# Side-chain swaps in a minibinder against 7,8-dihydroneopterin aldolase

The binder covers a surface of 7,8-dihydroneopterin aldolase where a helix runs beside strands and their adjoining loops. This surface is rich in lysine and arginine, with acidic and hydrophobic side chains among them.

Target sequence: MNFNLATIKIKNLRLRTYIGINEDEIKNKQDVVVNVKIDYDAEKATNTDDMSDALNYKTITKAIIKLVEDNRFSLLEKLTADVLSIAAEHSSVRYAEVEVDKPHALRFSDSVSLTLSCNKTG

The binder has 80 residues and three helices.

Starting sequence: GLPDVDAMDFDELDDFIRRYIRRLRDDDDAFEALYERRQEVLKEVFPTTDPAERYEIYRDFARVVLELALEEEEEEEEEQ

Co-folded model of the target and the binder:
């Protein structure tokens, strides 16, 4: 019996960074909530028992933290795309999806968010 | 010397906390423990809109970070 892809989710990773080009946005960090979904082929790792074939979600999470907290972004699209690139990097990944949510970005809604995704053929 | 966190503004507190945690990235257990505490702090900070209340929460956490940094200095001195 062959299994479908495995899925890992990094849920509600709370970070603060600079997003935007307005004076307030350049001077003040904003709250962001990052959610990541990664569909990956776990069969190779289970067959080889080799770390190089395994998806290491701790390493992915630490890379995301470093990217977001140590940089400045003009566009939410760029921030989201850069996080997606990290999430999709490992060769076992087949689909990745990243949502970046900005709580309190609008006075009359809870938040605004952007979702980007990609398919990888391997 | 270690900084005076009680004299810091919000951005300075945020930078102090971030830089300390970043130095721990080679020690997975310490990084994960402290970053977990940071996530719990941010769960309280994110829904809070009053600037004074957000500041107090951050300053309290920065004091915890400072205590950890002082403990590291004491351990290094004892090992010499």
């Amino acid at each position: 019996m062959n299994f479908n892809l495995a899925t890992i989710k990094i849920k509600n990773l709370r970070l603060r960074t600079y997003i935007g080009i307005n004076e307030d946005e350049i001077k003040n960090k904003q709250d962001v909530v990052v959610n990541v979904k990664i569909d990956y082929d776990a069969e190779k790792a289970t067959n080889t028992d080799d770390m190089s074939d395994a998806l290491n979600y701790k390493t992915i999470t630490k890379a995301i933290i470093k990217l977001v907290e140590d940089n400045r972004f003009s566009l939410l699209e760029k921030l989201t795309a850069d996080v997606l690139s990290i999430a999709a990097e490992h060769s076992s990944v087949r689909y990745a999806e990243v949502e970046v949510d900005k709580p309190h970005a609008l006075r009359f809604s809870d938040s605004v968010s952007l979702t980007l995704s990609c398919n990888k053929t391997g | 010397g270690l900084p005076d966190v009680d004299a810091m503004d919000f951005d300075e507190l945020d930078d102090f906390i971030r830089r300390y945690i970043r130095r721990l990235r080679d020690d997975d257990d310490a990084f994960e423990a402290l970053y977990e505490r940071r996530q719990e702090v941010l769960k309280e900070v994110f829904p809070t809109t009053d600037p004074a209340e957000r500041y107090e929460i951050y300053r309290d956490f920065a004091r915890v970070v400072l205590e950890l940094a002082l403990e590291e200095e004491e351990e290094e001195e004892e090992e010499q």

All structures and binding effects here come from computation, and none has been measured. Each round makes one or two swaps in the reference, meaning the best design so far. Residues belong to the binder unless identified as the target's.

## Round 1: Asp11→Glu and Pro47→Ala

Asp11, in helix 1, only grazes target Lys27, and Pro47, in helix 2, only grazes target His104. The predicted effect of the two swaps on binding is strongly favorable, and this variant becomes the reference.

Glu11 forms a salt bridge with target Arg16, rests against target Asn28 and hydrogen-bonds to the backbone of target Lys29. Ala47 makes no lasting contact, but nearby Thr49 now meets target His104. Glutamate's longer reach plausibly helps, although this round cannot divide the credit.

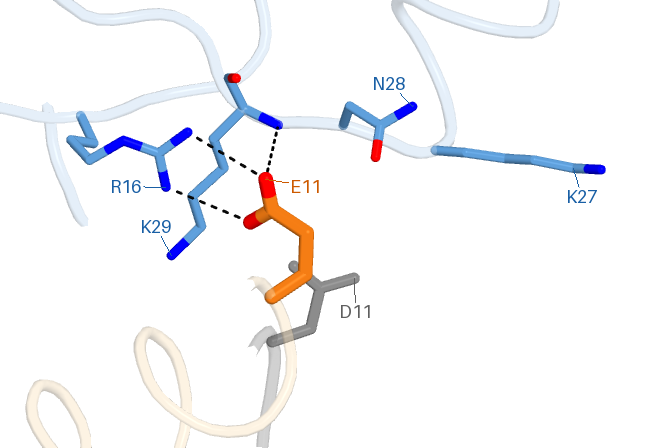
Asp11→Glu beside target Arg16, Lys27, Asn28 and Lys29, with the old side chain gray, the new one orange and target residues blue. Dashes in these pictures mark polar contacts in a single prediction; only those that persist from model to model count as bonds in the text.

## Round 2: Glu11→Asp

This swap shortens the acid that contacts target Arg16, Asn28 and Lys29, leaving Ala47 in place. The modelled interaction loses strength against the reference.

Asp11 still reaches target Arg16 and the Lys29 backbone, but Asp14 loses its bridge to that arginine, and Arg25 leaves target Lys66 and Asp70. Glu11 therefore contributes in its own right and stays. Its extra methylene may let both acids engage the arginine together.

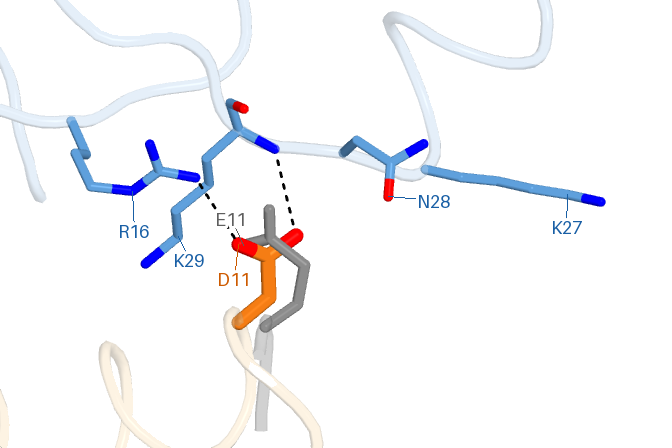
Glu11→Asp beside target Arg16, Lys27, Asn28 and Lys29.

## Round 3: Glu11→Phe and Tyr35→His

Glu11 pairs with target Arg16, while Tyr35, in helix 2, lies against target Ile65 and hydrogen-bonds to target Glu69. Together these swaps are predicted to make a looser binder, and neither is kept.

Phe11 merely brushes target Tyr18, and His35 retains only target Ile65. A phenyl ring cannot replace a carboxylate's polar contacts, which is one likely cost, though the smaller, more polar ring at position 35 may add another.

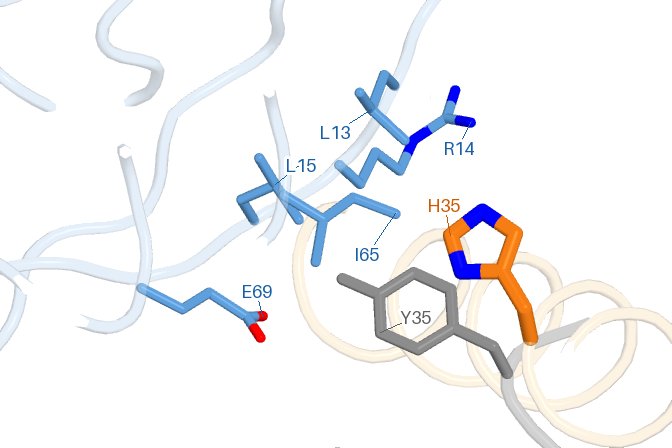
Tyr35→His near target Leu13, Leu15, Ile65 and Glu69.

## Round 4: Phe46→Tyr and Arg54→Lys

Phe46, in helix 2, sits among target Arg14, Arg16, Asp31 and Val33. Arg54, in helix 3, bridges to target Asp31. The computed effect on binding is strongly unfavorable, so the reference stands.

The variant cannot be placed reliably on the target, leaving no contacts to explain the result. Two chemically conservative swaps can evidently be disruptive together.

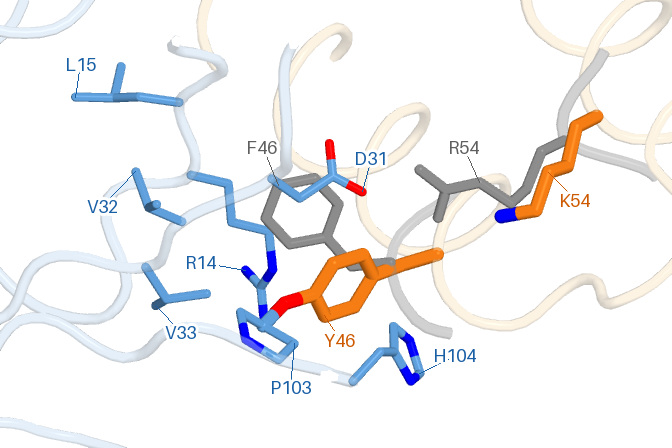
Phe46→Tyr and Arg54→Lys with target Arg14, Asp31, Val33 and His104.

## Round 5: Tyr35→Phe

Tyr35 touches target Ile65 and Glu69, and this swap removes the hydroxyl that bonds to the glutamate. The modelled interaction keeps about the strength of the reference, which retains tyrosine.

Phe35 nestles against target Leu13 and Ile65. The hydrogen bond seems dispensable, perhaps because hydrophobic contact compensates for it.

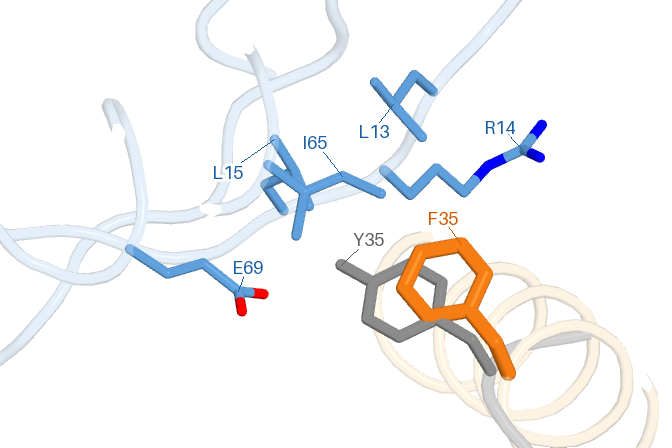
Tyr35→Phe near target Leu13, Ile65 and Glu69.

## Round 6: Gln39→Trp

Gln39, in helix 2, lies along target Arg14 and hydrogen-bonds to its backbone. Tryptophan is expected to make the binder looser, and it is set aside.

Trp39 meets target Leu13 but gives up the backbone bond, and Glu11 loses its own bond to target Lys29. A slim amide probably suits this strand better than a bulky ring does.

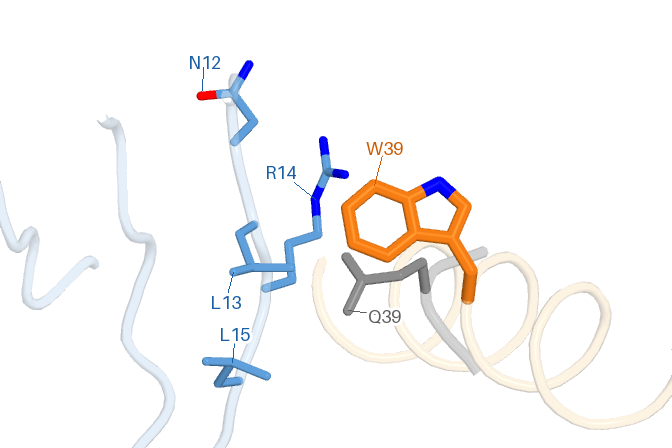
Gln39→Trp beside target Asn12, Leu13, Arg14 and Leu15.

## Round 7: Arg25→Met

Arg25, in helix 1, leans on target Lys66 and forms a salt bridge with target Asp70. The prediction for methionine is favorable to binding, and Met25 joins Glu11 and Ala47 in the reference.

Met25 lies across target Lys62, Ile65 and Lys66, and its backbone hydrogen-bonds to target Lys62. Lysine carries its charge on a long hydrocarbon stem, so a lysine-rich helix can offer nonpolar surface. Methionine likely uses that surface without bringing another positive charge to it.

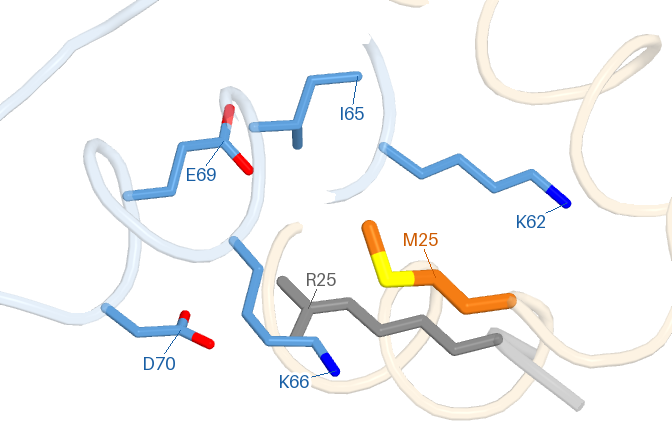
Arg25→Met beside target Lys62, Ile65, Lys66 and Asp70.

## Round 8: Arg18→Gln and Tyr35→Phe

Arg18, in helix 1, touches target Glu69 and bridges to target Asp70, close to the like charge of target Lys29. Tyr35 contacts target Ile65 and Glu69. The computed interaction holds roughly level, and the reference is unchanged.

Gln18 hydrogen-bonds to target Lys29, while Phe35 contacts target Leu13, Leu15 and Ile65. Relieved repulsion and added packing may offset the lost polar contacts.

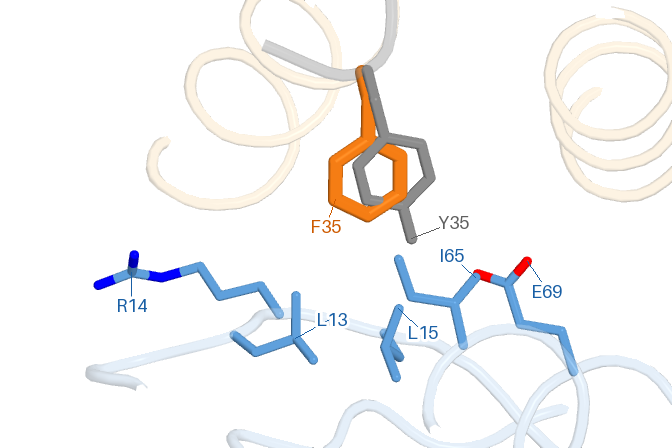
Tyr35→Phe near target Leu13, Leu15, Ile65 and Glu69.

## Round 9: Phe31→Lys and Tyr58→Phe

Phe31, in helix 2, rests on target Lys62, and Tyr58, in helix 3, skims target Arg16. The pair is predicted to loosen binding and is dropped.

Lys31 finds no stable partner, whereas Phe58 skims the arginine as before. Putting a positive charge where a ring covered a target lysine is the likelier cause, but the swaps are not separated.

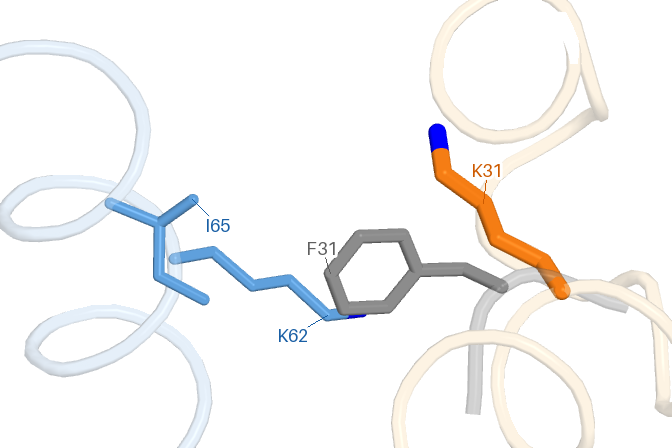
Phe31→Lys near target Lys62 and Ile65.

## Round 10: Ile21→Leu and Glu32→Asp

Ile21, in helix 1, has no regular target contact, while Glu32, in helix 2, pairs with target Lys58. The predicted effect on binding is essentially null, and neither swap is carried forward.

Leu21 also stays clear, and Asp32 bridges to target Lys58 and Lys62. Meanwhile Met25 loses target Lys62 and Ile65, so gains and losses may cancel.

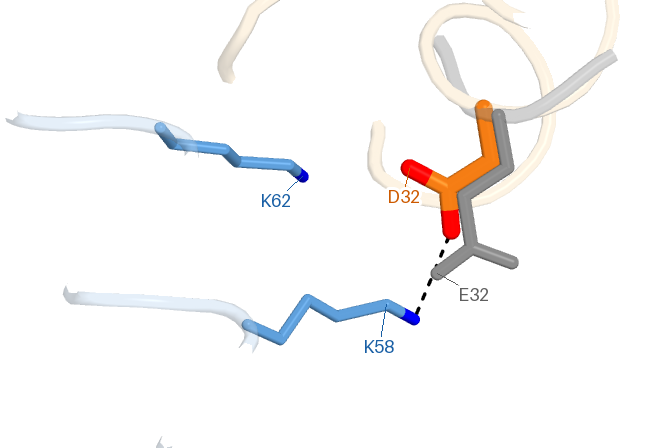
Glu32→Asp beside target Lys58 and Lys62.

## Round 11: Asp14→Ser

Asp14, in helix 1, forms salt bridges with target Arg16 and Lys29. With serine, the modelled interaction is weaker than the reference's, so aspartate stays.

Ser14 hardly reaches either residue. This single swap suggests that the two basic side chains need a negative charge between them, which a short, neutral alcohol cannot supply.

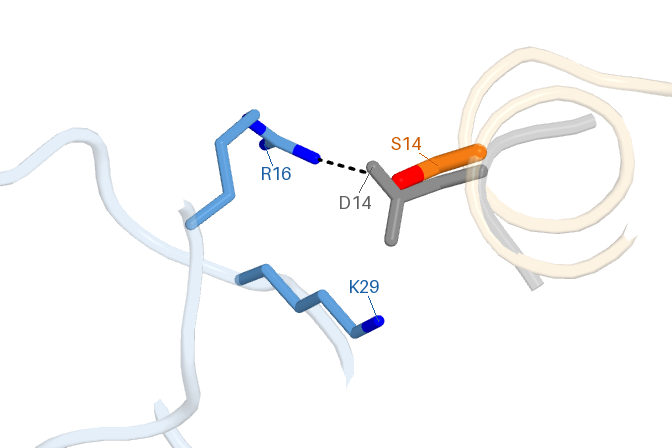
Asp14→Ser beside target Arg16 and Lys29.

## Round 12: Asp29→Pro

Asp29 lies early in helix 2 and makes no persistent target contact. Proline is expected to leave the binder neither tighter nor looser, and is not adopted.

Pro29 likewise stays off the target, and a helix's first turn often tolerates proline. Asp26 gains a bridge to target Lys66 as Glu11 loses target Asn28 and Lys29, possibly an even trade.

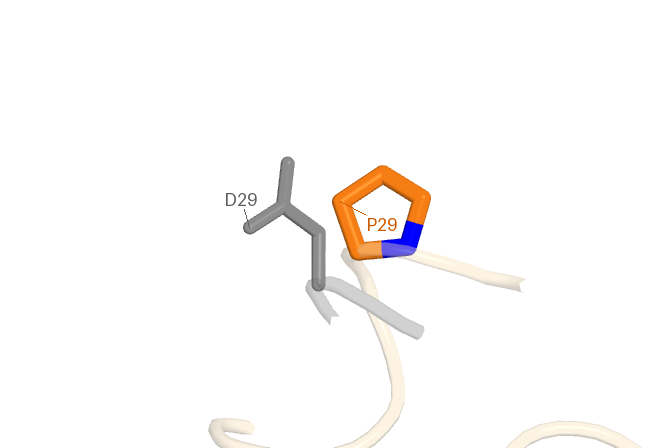
Asp29→Pro, with no target residue near enough to draw.

## Round 13: Leu42→Tyr and Phe46→Lys

Leu42, in helix 2, covers target Arg14 and Arg16. Phe46 shares those partners and also contacts target Asp31, Val32, Val33 and His104. The prediction for binding is strongly unfavorable, and both swaps are discarded.

Tyr42 hydrogen-bonds to target Arg16 and Lys46 bridges to target Asp31, but these positions no longer touch target Arg14, the valines or His104. The new polar contacts probably cannot repay the loss of such broad packing.

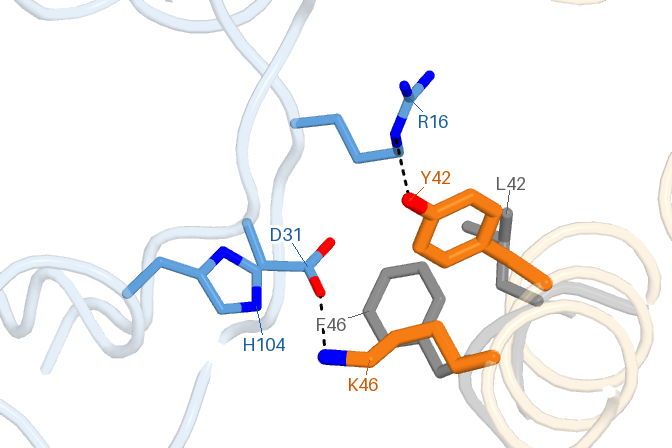
Leu42→Tyr and Phe46→Lys near target Arg16, Asp31 and His104, with the old binder superimposed on the new pose.

## Round 14: Glu32→Asp and Arg54→Tyr

Glu32 pairs with target Lys58, and Arg54 with target Asp31. The computed interaction loses a great deal of strength, leaving the reference in place.

Asp32 preserves its bridge, but Tyr54 offers target Asp31 only a hydrogen bond. Phe46 also loses target Arg16, and Thr49 loses target His104. Since Asp32 is tolerated in round 10, suspicion falls mainly on replacing Arg54.

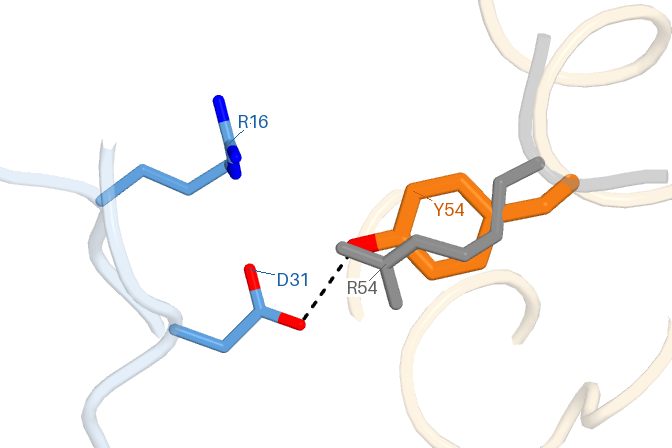
Arg54→Tyr beside target Arg16 and Asp31.

## Round 15: Met8→Leu

Met8 occupies a loop and has no consistent target partner. Leucine is predicted to make binding neither tighter nor looser, and methionine remains.

Leu8 has no partner either, so this exchange of similar side chains probably goes unnoticed at the interface.

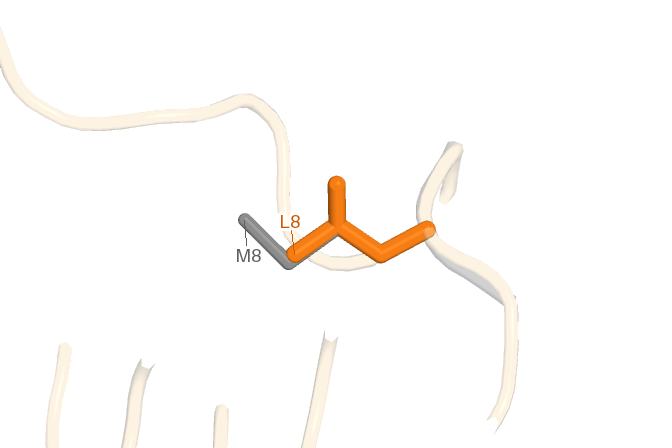
Met8→Leu, with no target residue near enough to draw.

## Round 16: Asp28→Trp and Lys43→His

In helix 2, Asp28 bridges to target Lys62 and Lys43 lies against target Arg14. The computed effect on binding is unfavorable, and the pair is not kept.

Trp28 rests on target Lys58 and Lys62, and His43 still touches target Arg14. However, the bridge from position 28 disappears, along with that from Glu32 to target Lys58. Lost charge pairing is a plausible cause, though His43 may contribute.

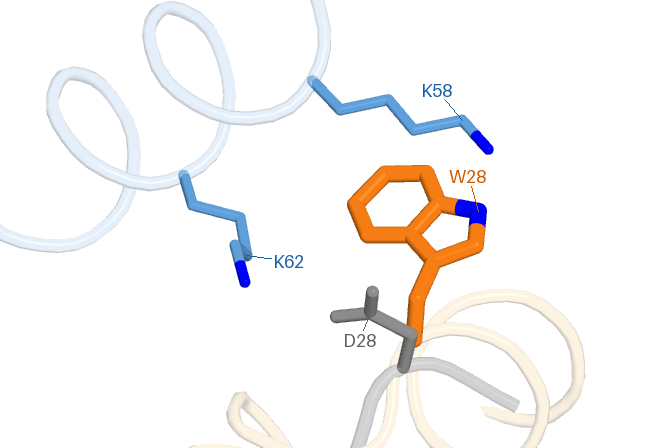
Asp28→Trp beside target Lys58 and Lys62.

## Round 17: Arg18→Tyr

Arg18 contacts target Glu69 and Asp70 while sitting near target Lys29. The variant's modelled interaction is about as strong as that of the reference, which keeps arginine.

Tyr18 lies against both acids and hydrogen-bonds to target Asp70. As round 8 also suggests, a neutral polar residue can serve here, perhaps because losing the charge removes repulsion as well as attraction.

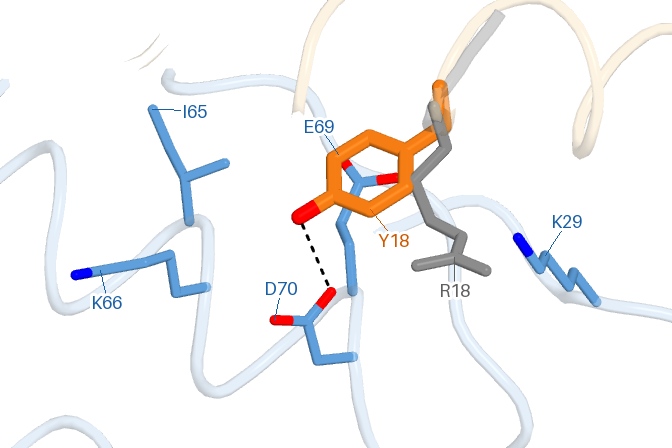
Arg18→Tyr near target Lys29, Glu69 and Asp70.

## Round 18: Met25→Phe and Phe46→Tyr

Met25 spans target Lys62, Ile65 and Lys66, while Phe46 covers the strand surface around target Arg14, Arg16 and Val33. These swaps are expected to give a looser binder, and neither is retained.

Phe25 loses target Lys66. Tyr46 gains hydrogen bonds to the backbones of target Leu15 and Val32 but loses target Arg16. Burying a hydroxyl costs its bonds to water, so the new bonds may bring little, although either swap could cause the decline.

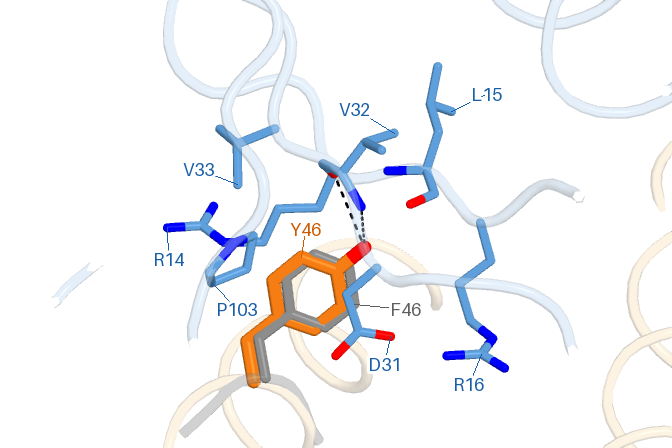
Phe46→Tyr among target Arg14, Leu15, Arg16, Val32 and Val33.

## Round 19: Gln39→Tyr

Gln39 rests on target Arg14 and bonds to its backbone. The predicted effect of tyrosine on binding is unfavorable, so glutamine stays.

Tyr39 hydrogen-bonds to target Arg14 but no longer to its backbone, and Glu11 loses target Asn28 and Lys29. As with tryptophan, a large ring seems a poor substitute for the amide.

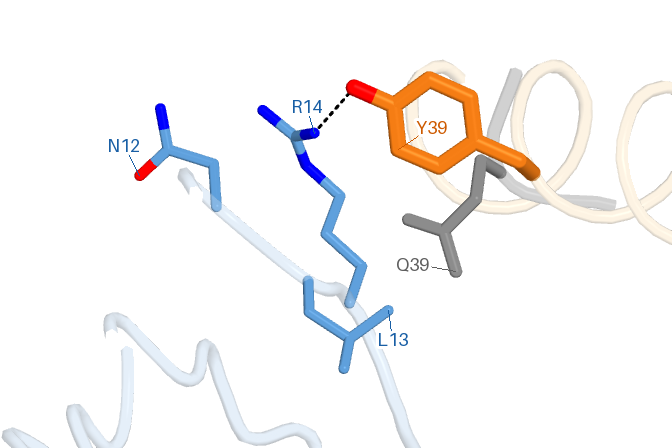
Gln39→Tyr beside target Asn12, Leu13 and Arg14.

## The design with Asp11→Glu, Arg25→Met and Pro47→Ala

The best design overall is the reference from round 7. It is predicted to bind far better than the starting design, and its interface is modelled with confidence.

Final sequence: GLPDVDAMDFEELDDFIRRYIRRLMDDDDAFEALYERRQEVLKEVFATTDPAERYEIYRDFARVVLELALEEEEEEEEEQ

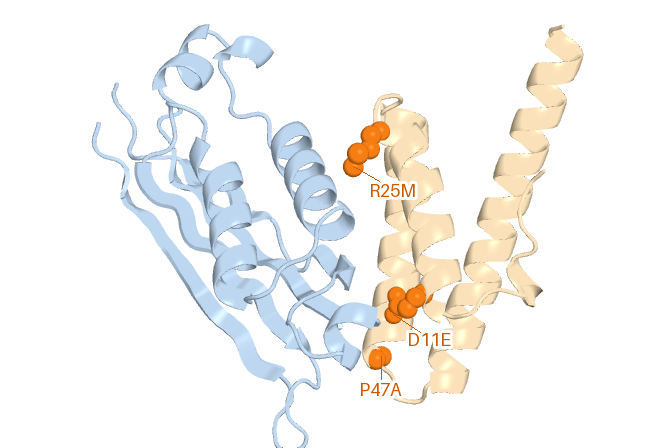
The whole complex, with the target pale blue, the binder pale orange, and the changed side chains Glu11, Met25 and Ala47 as orange spheres.

## What this target wants from a binder

The predictions favor acids facing target Arg16 and Lys29, with glutamate at position 11 and aspartate at 14. Along the target helix, they favor methionine over arginine at 25. Paired swaps also suggest keeping Phe31 and the acid at 28, while 32 appears to accept either acid. Position 35 takes tyrosine or phenylalanine, and position 18 need not be charged.

Over the target strands, the predictions favor Gln39 for its bond to the backbone of target Arg14. They also support Leu42 and Phe46 for packing and Arg54 opposite target Asp31, although that evidence comes only from paired swaps.

The changes to avoid are large aromatics at 39, removal of the acids at 11 and 14, and above all disturbance of the cluster at 42, 46 and 54, which accompanies every large predicted loss.